# Design review: a nanobody against an HTH hxlR-type domain-containing protein

The target is an HTH hxlR-type domain-containing protein from Eubacteriales.

Target sequence: MKKEPCYLQDFGYERFETIVGMIGGKWKLRIIYMLAFHEVLRYGELKRLLAPITHKMLTNQLKELEKDGLIIRKEYPQVPPKVEYYLSEMGKGLRPVVKAMYEWIEKYDIE

Starting nanobody, numbered sequentially rather than by an antibody scheme: QVQLQESGGGLVQPGGSLRLSCAASGTTIRNNPMGWYRQAPGKERELVASIIRGVPIYYAESVEGRFTISRDNVKNTLYLQMNSLKPEDTAMYYCRDFVRESWGQGTQVTVSS

Co-folded model of the target and the binder:
Amino acid sequence: MKKEPCYLQDFGYERFETIVGMIGGKWKLRIIYMLAFHEVLRYGELKRLLAPITHKMLTNQLKELEKDGLIIRKEYPQVPPKVEYYLSEMGKGLRPVVKAMYEWIEKYDIE
Amino acid sequence: QVQLQESGGGLVQPGGSLRLSCAASGTTIRNNPMGWYRQAPGKERELVASIIRGVPIYYAESVEGRFTISRDNVKNTLYLQMNSLKPEDTAMYYCRDFVRESWGQGTQVTVSS
């Protein structure tokens, strides 16, 4: 009996590295989480919700998320100007991923 | 299977108060991110308050200082205390459980003289 070689170790690793680059680290998934739940947030609201994140870190994380197409920054023409952040359509596609992570924690009762 | 039932809406004069309740069944809300939303006629739905365990409570700027979100884990019920109500608070109010992605049926709040 001849079996096909198993290449599981070759599947998805480079794509996994892409995922890590887009949403990995201490803050990116937390930002995505807050935008998924709150739908629309201003910078100051994000800063408050994510304390103790620094201004420098939050600004950099938001720029990277926007560059990767996961969030949208929208400026409204008013006085004073209003700037809002929300998930893009691609970013909204991560909602099932975040939900699965939550279900995993609940399944194994992890503290 | 998750059901959320809002109540406590009604007609109230400007400056008045109402307390909205959201009774949950089929889920335990203790650890779930929960929120109150509202939608006025002709407007998009907006989040007015949220409660996430371990995260500072969120209030929309338009309601901060006037509304208070809370939950009673024994009764499995989410609340929204609304004080100093204004005509612009007139809307259908909904509660939401983010984990189960479920919404309530809504309760109407009308603020007029």

All structures and changes in binding described here are computed predictions, not measurements.

## 1. P33F and V99F

The first candidate puts phenylalanine at two binder positions: Pro33 in CDR1, which rests on target Phe37, and Val99 in CDR3, which meets target Tyr102. With both swaps included, the binder is predicted to track the starting design closely.

Phe33 reaches target Tyr33, Met34, Phe37 and His38, and Phe99 reaches target Tyr33, Val98 and Tyr102. Binder Tyr58 picks up target Leu49, but binder Ile52 loses target Phe37. The larger rings may simply redistribute the packing. The starting design remains the current lead.

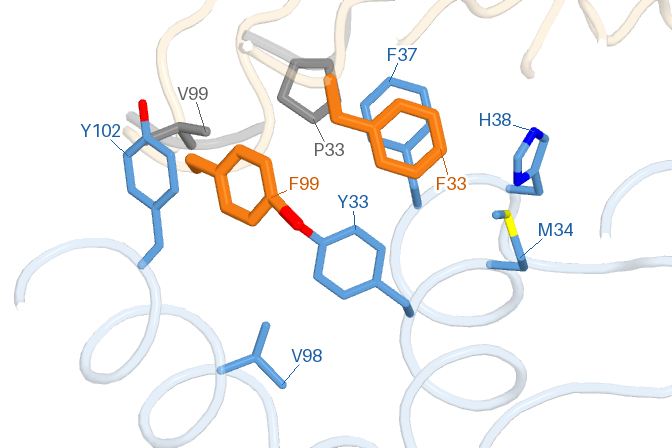
P33F and V99F near target Tyr33, Phe37 and Tyr102, with old side chains gray, new ones orange and target residues blue. In every panel, a dashed line is a polar contact in that particular model; only those that persist from model to model count as bonds in the text.

## 2. S50D

Binder Ser50, in CDR2, lies against target Phe37 and hydrogen-bonds to target His38. Carrying S50D, the binder is expected to attach less firmly.

No reliable bound arrangement emerges, so the new contacts are unknown. Burying a charged carboxylate beside an aromatic ring probably costs more than burying a small, neutral hydroxyl. Serine stays.

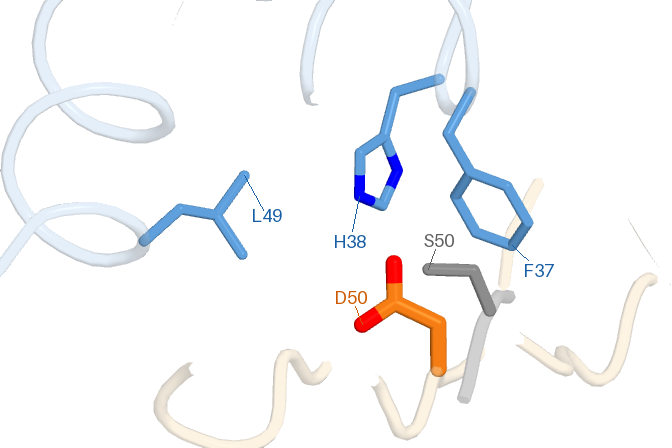
S50D with target Phe37, His38 and Leu49.

## 3. V99I

This swap adds one carbon to binder Val99, which touches target Tyr102. Given V99I, the model expects improved binding, and the candidate becomes the current lead.

Ile99 has the same partner. Its longer branch plausibly covers the tyrosine ring better while needing little extra room.

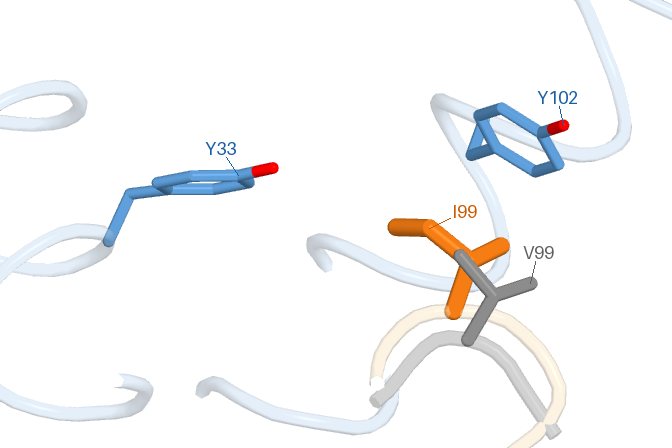
V99I with target Tyr33 and Tyr102.

## 4. I52L and F98Y

In the current lead, Ile52 of CDR2 contacts target Met34 and Phe37, and Phe98 of CDR3 also meets that phenylalanine. As long as I52L and F98Y are included, the binder is predicted to underperform the lead.

Leu52 adds target Tyr33, Tyr98 adds a hydrogen bond to the backbone of target Phe37, and binder Arg96 forms a salt bridge with target Glu39. These gains do not explain the decline, and this pairing cannot show which swap is responsible. Neither is kept.

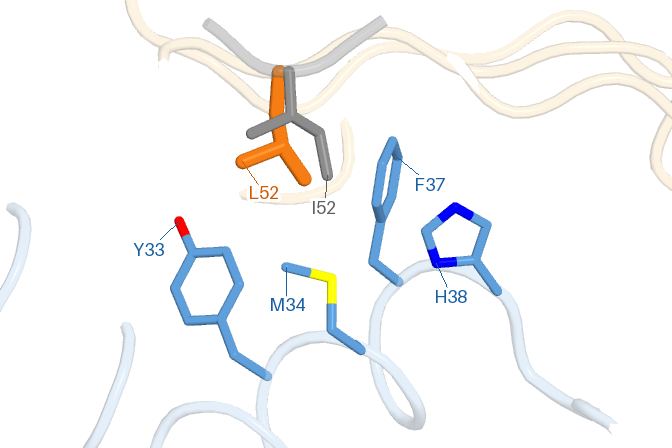
I52L with target Tyr33, Met34, Phe37 and His38.

## 5. R96W

Binder Arg96, in CDR3, sits near another positive charge, target Arg95. Carrying R96W, the binder is modelled as attaching about as firmly as the current lead.

Trp96 removes the like-charge pairing and leans on target Phe37. Both look helpful, but the cost of accommodating a bulky ring may offset them. The lead is unchanged.

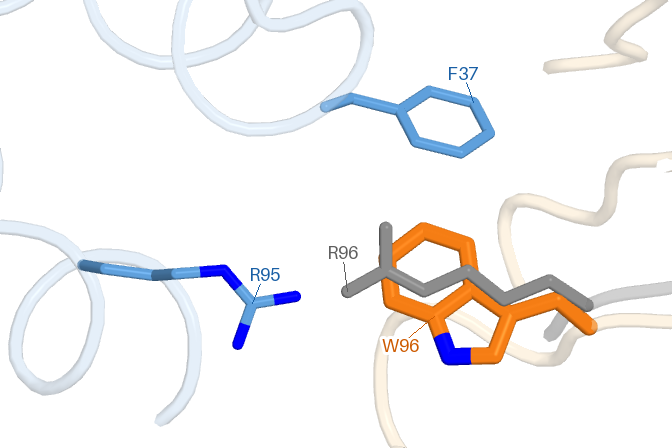
R96W with target Phe37 and Arg95.

## 6. I57P

Binder Ile57, in CDR2, makes no lasting contact with the target. Given I57P, the model expects stronger binding, so this swap joins V99I in the current lead.

Pro57 has no consistent partner here either. Binder Pro56 loses its contact with target Leu49, and binder Arg96 no longer sits close to target Arg95. Direct packing does not account for the gain; proline may restrict the loop to a shape suited to binding.

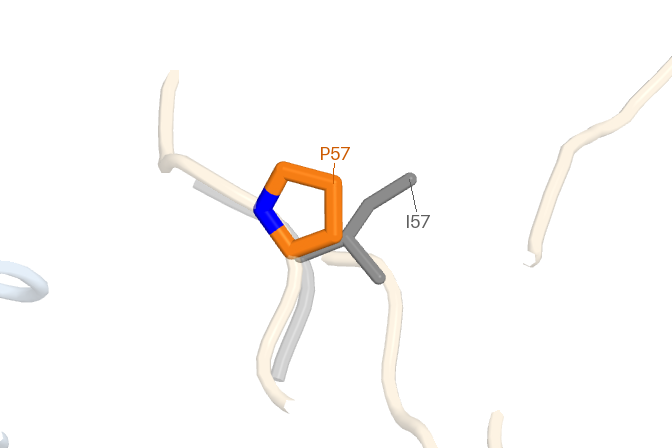
I57P, with no target residue close enough to be drawn.

## 7. R100P

This candidate places proline at binder Arg100, a CDR3 residue that forms a salt bridge with target Glu106. With R100P included, the binder is predicted to fall behind the current lead.

Pro100 only grazes target Tyr102. Binder Phe98 loses target Ala36, while binder Tyr58 gains target Glu45. The missing charge pair is a likely cause, and proline may also distort the loop. Arginine stays.

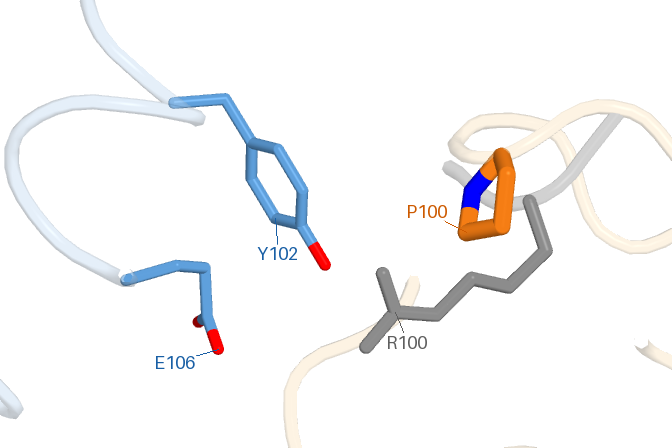
R100P with target Tyr102 and Glu106.

## 8. I52V

The swap trims one carbon from binder Ile52, which sits against target Met34 and Phe37. Carrying I52V, the binder is expected to attach far less firmly.

Val52 loses both partners and touches target Tyr33 instead. Binder Pro33 gains target Tyr102, and binder Tyr37 hydrogen-bonds to the backbone of target Phe37. The shorter side chain probably underfills its hydrophobic site and lets the interface shift. The swap is dropped.

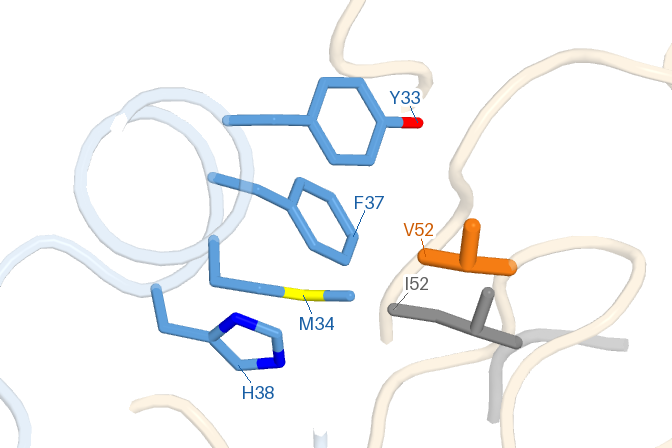
I52V with target Tyr33, Met34, Phe37 and His38.

## 9. M34Q and Y58S

The binder's own Met34, in CDR1, just brushes target Phe37, while its Tyr58, in CDR2, lies across target His38 and Leu41. Given M34Q and Y58S, the model expects greatly diminished binding.

The candidate cannot be placed on the target with confidence. Serine may leave the tyrosine's patch uncovered, or glutamine may unsettle the nanobody's own packing; the effects cannot be separated. Both swaps are discarded.

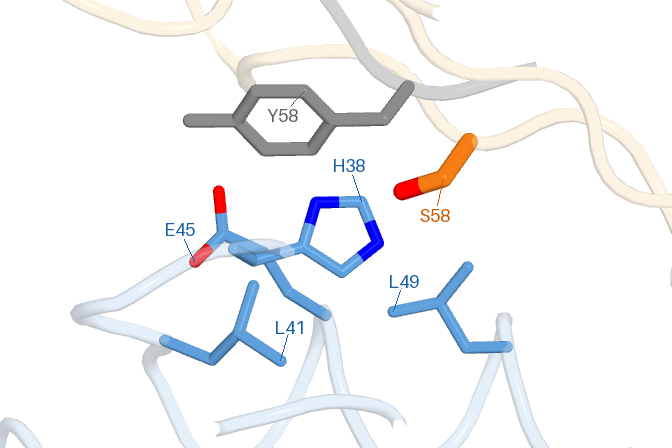
Y58S with target His38, Leu41, Glu45 and Leu49.

## 10. P33R

In the current lead, Pro33 nestles against target Tyr33 and Phe37. As long as P33R is included, the binder is predicted to underperform by a wide margin.

The model finds no dependable binding geometry. A long, charged side chain probably fits this aromatic patch poorly, and CDR1 also loses proline's rigidity. Proline stays.

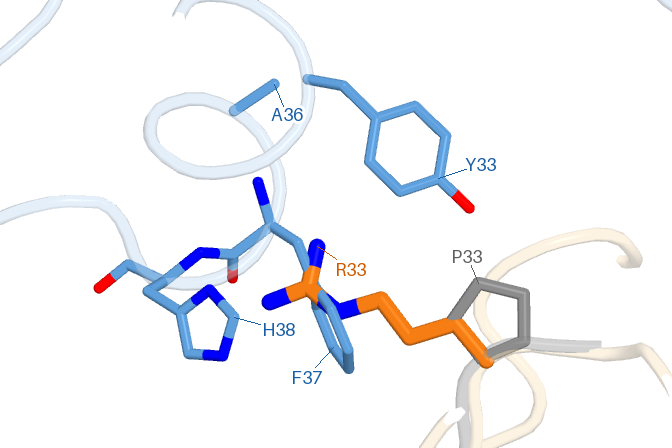
P33R laid onto the earlier design's pose, with target Tyr33, Ala36, Phe37 and His38.

## 11. I52F

Here an aromatic ring replaces binder Ile52, the neighbor of target Met34 and Phe37. Carrying I52F, the binder is expected to hold the target less firmly.

Phe52 keeps both partners and adds target Tyr33 and His38, but binder Ser50 loses its packing against target Phe37. The ring may crowd an already well-fitted site. The current lead stands.

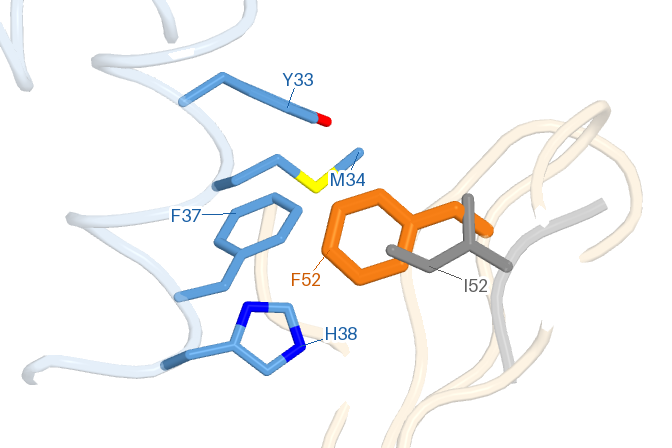
I52F with target Tyr33, Met34, Phe37 and His38.

## 12. Y58L

Binder Tyr58, which covers target His38 and Leu41, becomes leucine. Given Y58L, the model expects weaker binding.

Leu58 keeps target His38 and meets target Glu45 and Leu49, but loses target Leu41. This patch seems to prefer a broad, flat ring to a branched aliphatic chain. The swap is not kept.

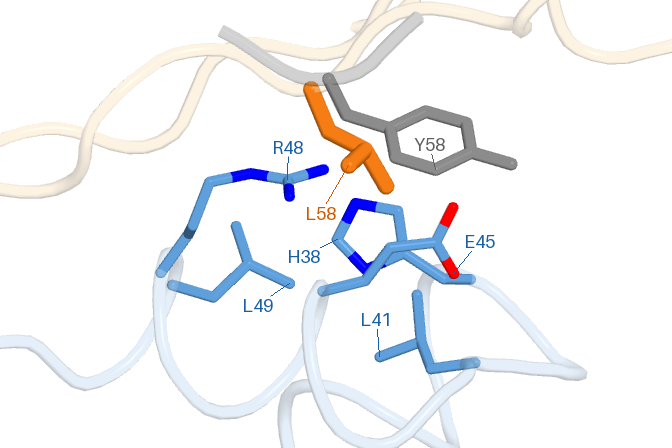
Y58L with target His38, Leu41, Glu45 and Leu49.

## 13. I52L

Leucine now replaces binder Ile52 with no accompanying swap, moving the branch point of the side chain that meets target Met34 and Phe37. With I52L included, the binder is predicted to fall far short of the current lead.

No trustworthy arrangement is available to inspect. Since the two residues are the same size, shape probably matters here. Leucine may therefore also explain the decline in candidate 4, although that was smaller and arose on an earlier lead. Isoleucine stays.

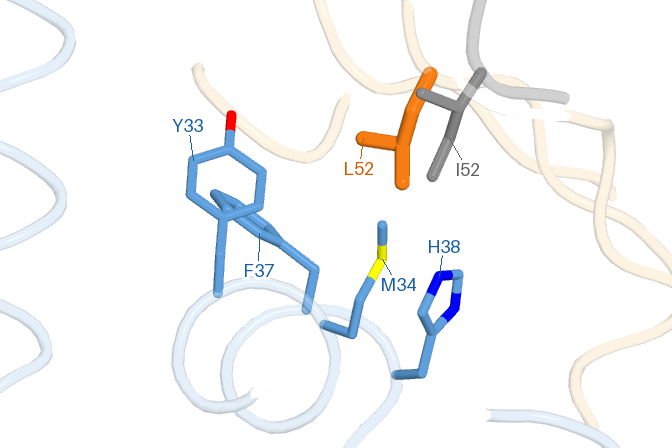
I52L with target Tyr33, Met34, Phe37 and His38.

## 14. Y58W and R96W

Tryptophan replaces both binder Tyr58, which rests on target His38 and Leu41, and binder Arg96, which has no stable partner in the current lead. Carrying both swaps, the binder is predicted to attach more firmly, and it becomes the lead.

Trp58 keeps the tyrosine's partners, extends to target Glu45 and Leu49, and hydrogen-bonds to that glutamate. Trp96 only skims target Phe37. Binder Asn31 gains a backbone hydrogen bond to target Tyr102, binder Pro33 reaches the same ring, and binder Tyr37 hydrogen-bonds to target Glu39.

R96W alone made little difference on an earlier lead, which points to Y58W, with its wider ring and NH donor, as the likelier contributor. A joint effect remains possible.

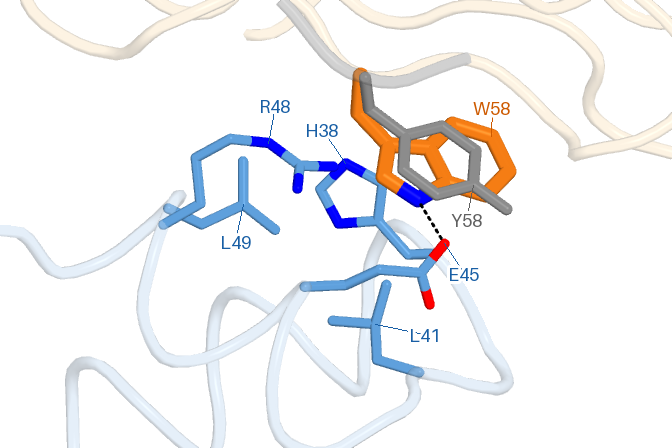
Y58W with target His38, Leu41, Glu45 and Leu49.

## 15. P33I

Binder Pro33 now touches target Tyr33, Phe37 and Tyr102. Given P33I, the model expects sharply diminished binding.

Ile33 retains those partners, and binder Ile99 gains target Lys99. However, binder Ile52 loses target Phe37, and binder Tyr37 loses its hydrogen bond to target Glu39. Proline's compact ring may help seat the surrounding interface, although phenylalanine was tolerated here alongside V99F in the starting design. The swap is dropped.

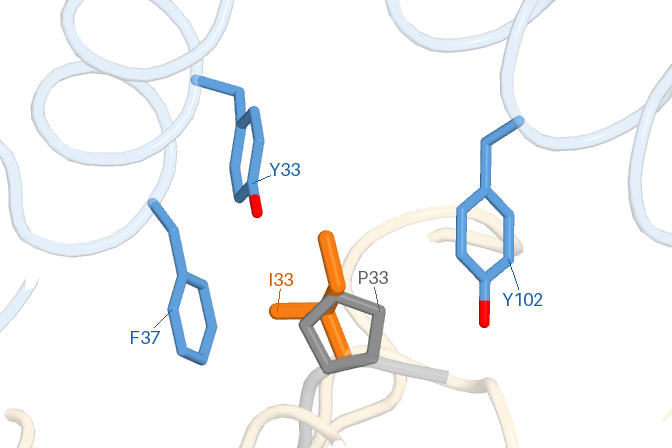
P33I with target Tyr33, Phe37 and Tyr102.

## 16. N32L

Binder Asn32, in CDR1, makes only glancing contact with target Tyr102. As long as N32L is included, the binder is predicted to outbind the current lead, and the swap is carried forward.

Leu32 settles against the tyrosine. Binder Asn31 loses its backbone hydrogen bond to that residue, and binder Trp58 loses its packing against target Glu45. A nonpolar side chain covering the aromatic ring apparently outweighs both losses.

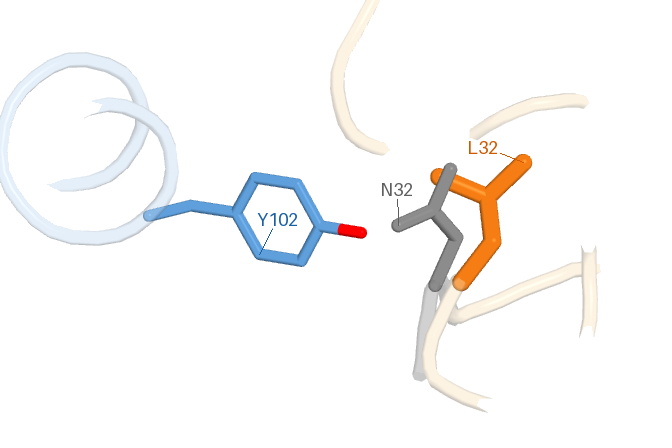
N32L with target Tyr102.

## 17. G35A and I99T

Binder Gly35, in CDR1, scarcely reaches target Phe37, and binder Ile99 rests on target Tyr102. Carrying G35A and I99T, the binder is expected to attach less firmly.

Ala35 presses against target Phe37, while binder Leu47 in the framework loses that contact. Thr99 still meets target Tyr102. The added methyl may displace a neighbor, or threonine's hydroxyl may suit the ring less well than a hydrocarbon does. Neither swap is tested alone, and neither is kept.

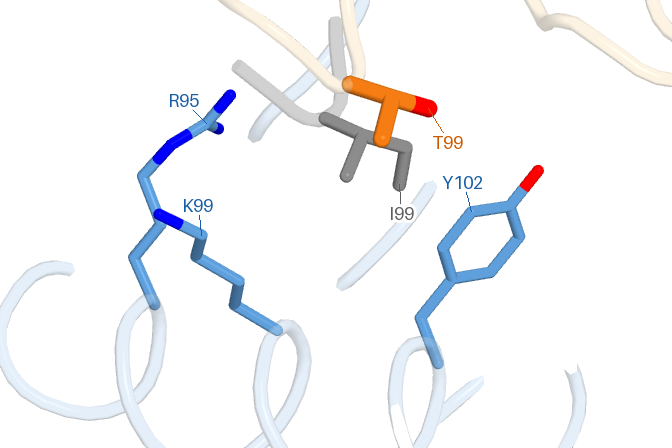
I99T with target Arg95, Lys99 and Tyr102.

## The resulting design

The best design is candidate 16, which carries N32L, I57P, Y58W, R96W and V99I. It is predicted to bind far better than the starting nanobody, and its interface is modelled with confidence.

Final sequence: QVQLQESGGGLVQPGGSLRLSCAASGTTIRNLPMGWYRQAPGKERELVASIIRGVPPWYAESVEGRFTISRDNVKNTLYLQMNSLKPEDTAMYYCWDFIRESWGQGTQVTVSS

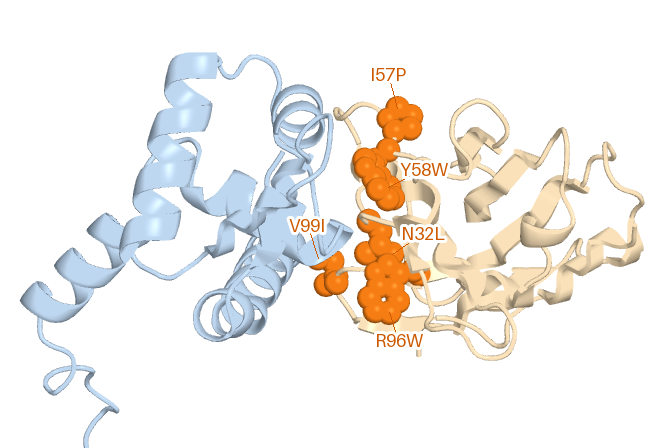
The final complex, with the target pale blue, the binder pale orange and the side chains that differ from the start as orange spheres.

## What this target wants from a binder

The predictions favor a close, largely nonpolar fit around target Phe37, supplied by binder Pro33, Leu47, Ser50, Ile52, Trp96 and Phe98. Position 52 does best with isoleucine, ahead of valine, leucine and phenylalanine. Proline is the safest choice at 33, and a small, neutral serine at 50 provides a hydrogen bond to target His38. Position 96 accepts either arginine or tryptophan.

Beside this core, the predictions favor a broad aromatic at binder position 58, ideally tryptophan, to cover target His38, Leu41 and Leu49 and hydrogen-bond to target Glu45. Proline at binder position 57 probably steadies that loop, and in the final model its backbone hydrogen-bonds to target Arg48. Target Tyr102 is best served by aliphatic partners, binder Leu32 and Ile99. Polar links complete the modelled interface, joining binder Tyr37 to target Glu39 and binder Glu101 to target Arg95.

On the binder, the predictions argue against aspartate at 50, arginine or isoleucine at 33, reshaping Ile52, removing the ring at 58 and replacing Arg100 with proline. They also caution against adding bulk merely to reach more of the target, especially when it costs a neighboring residue its hold on target Phe37.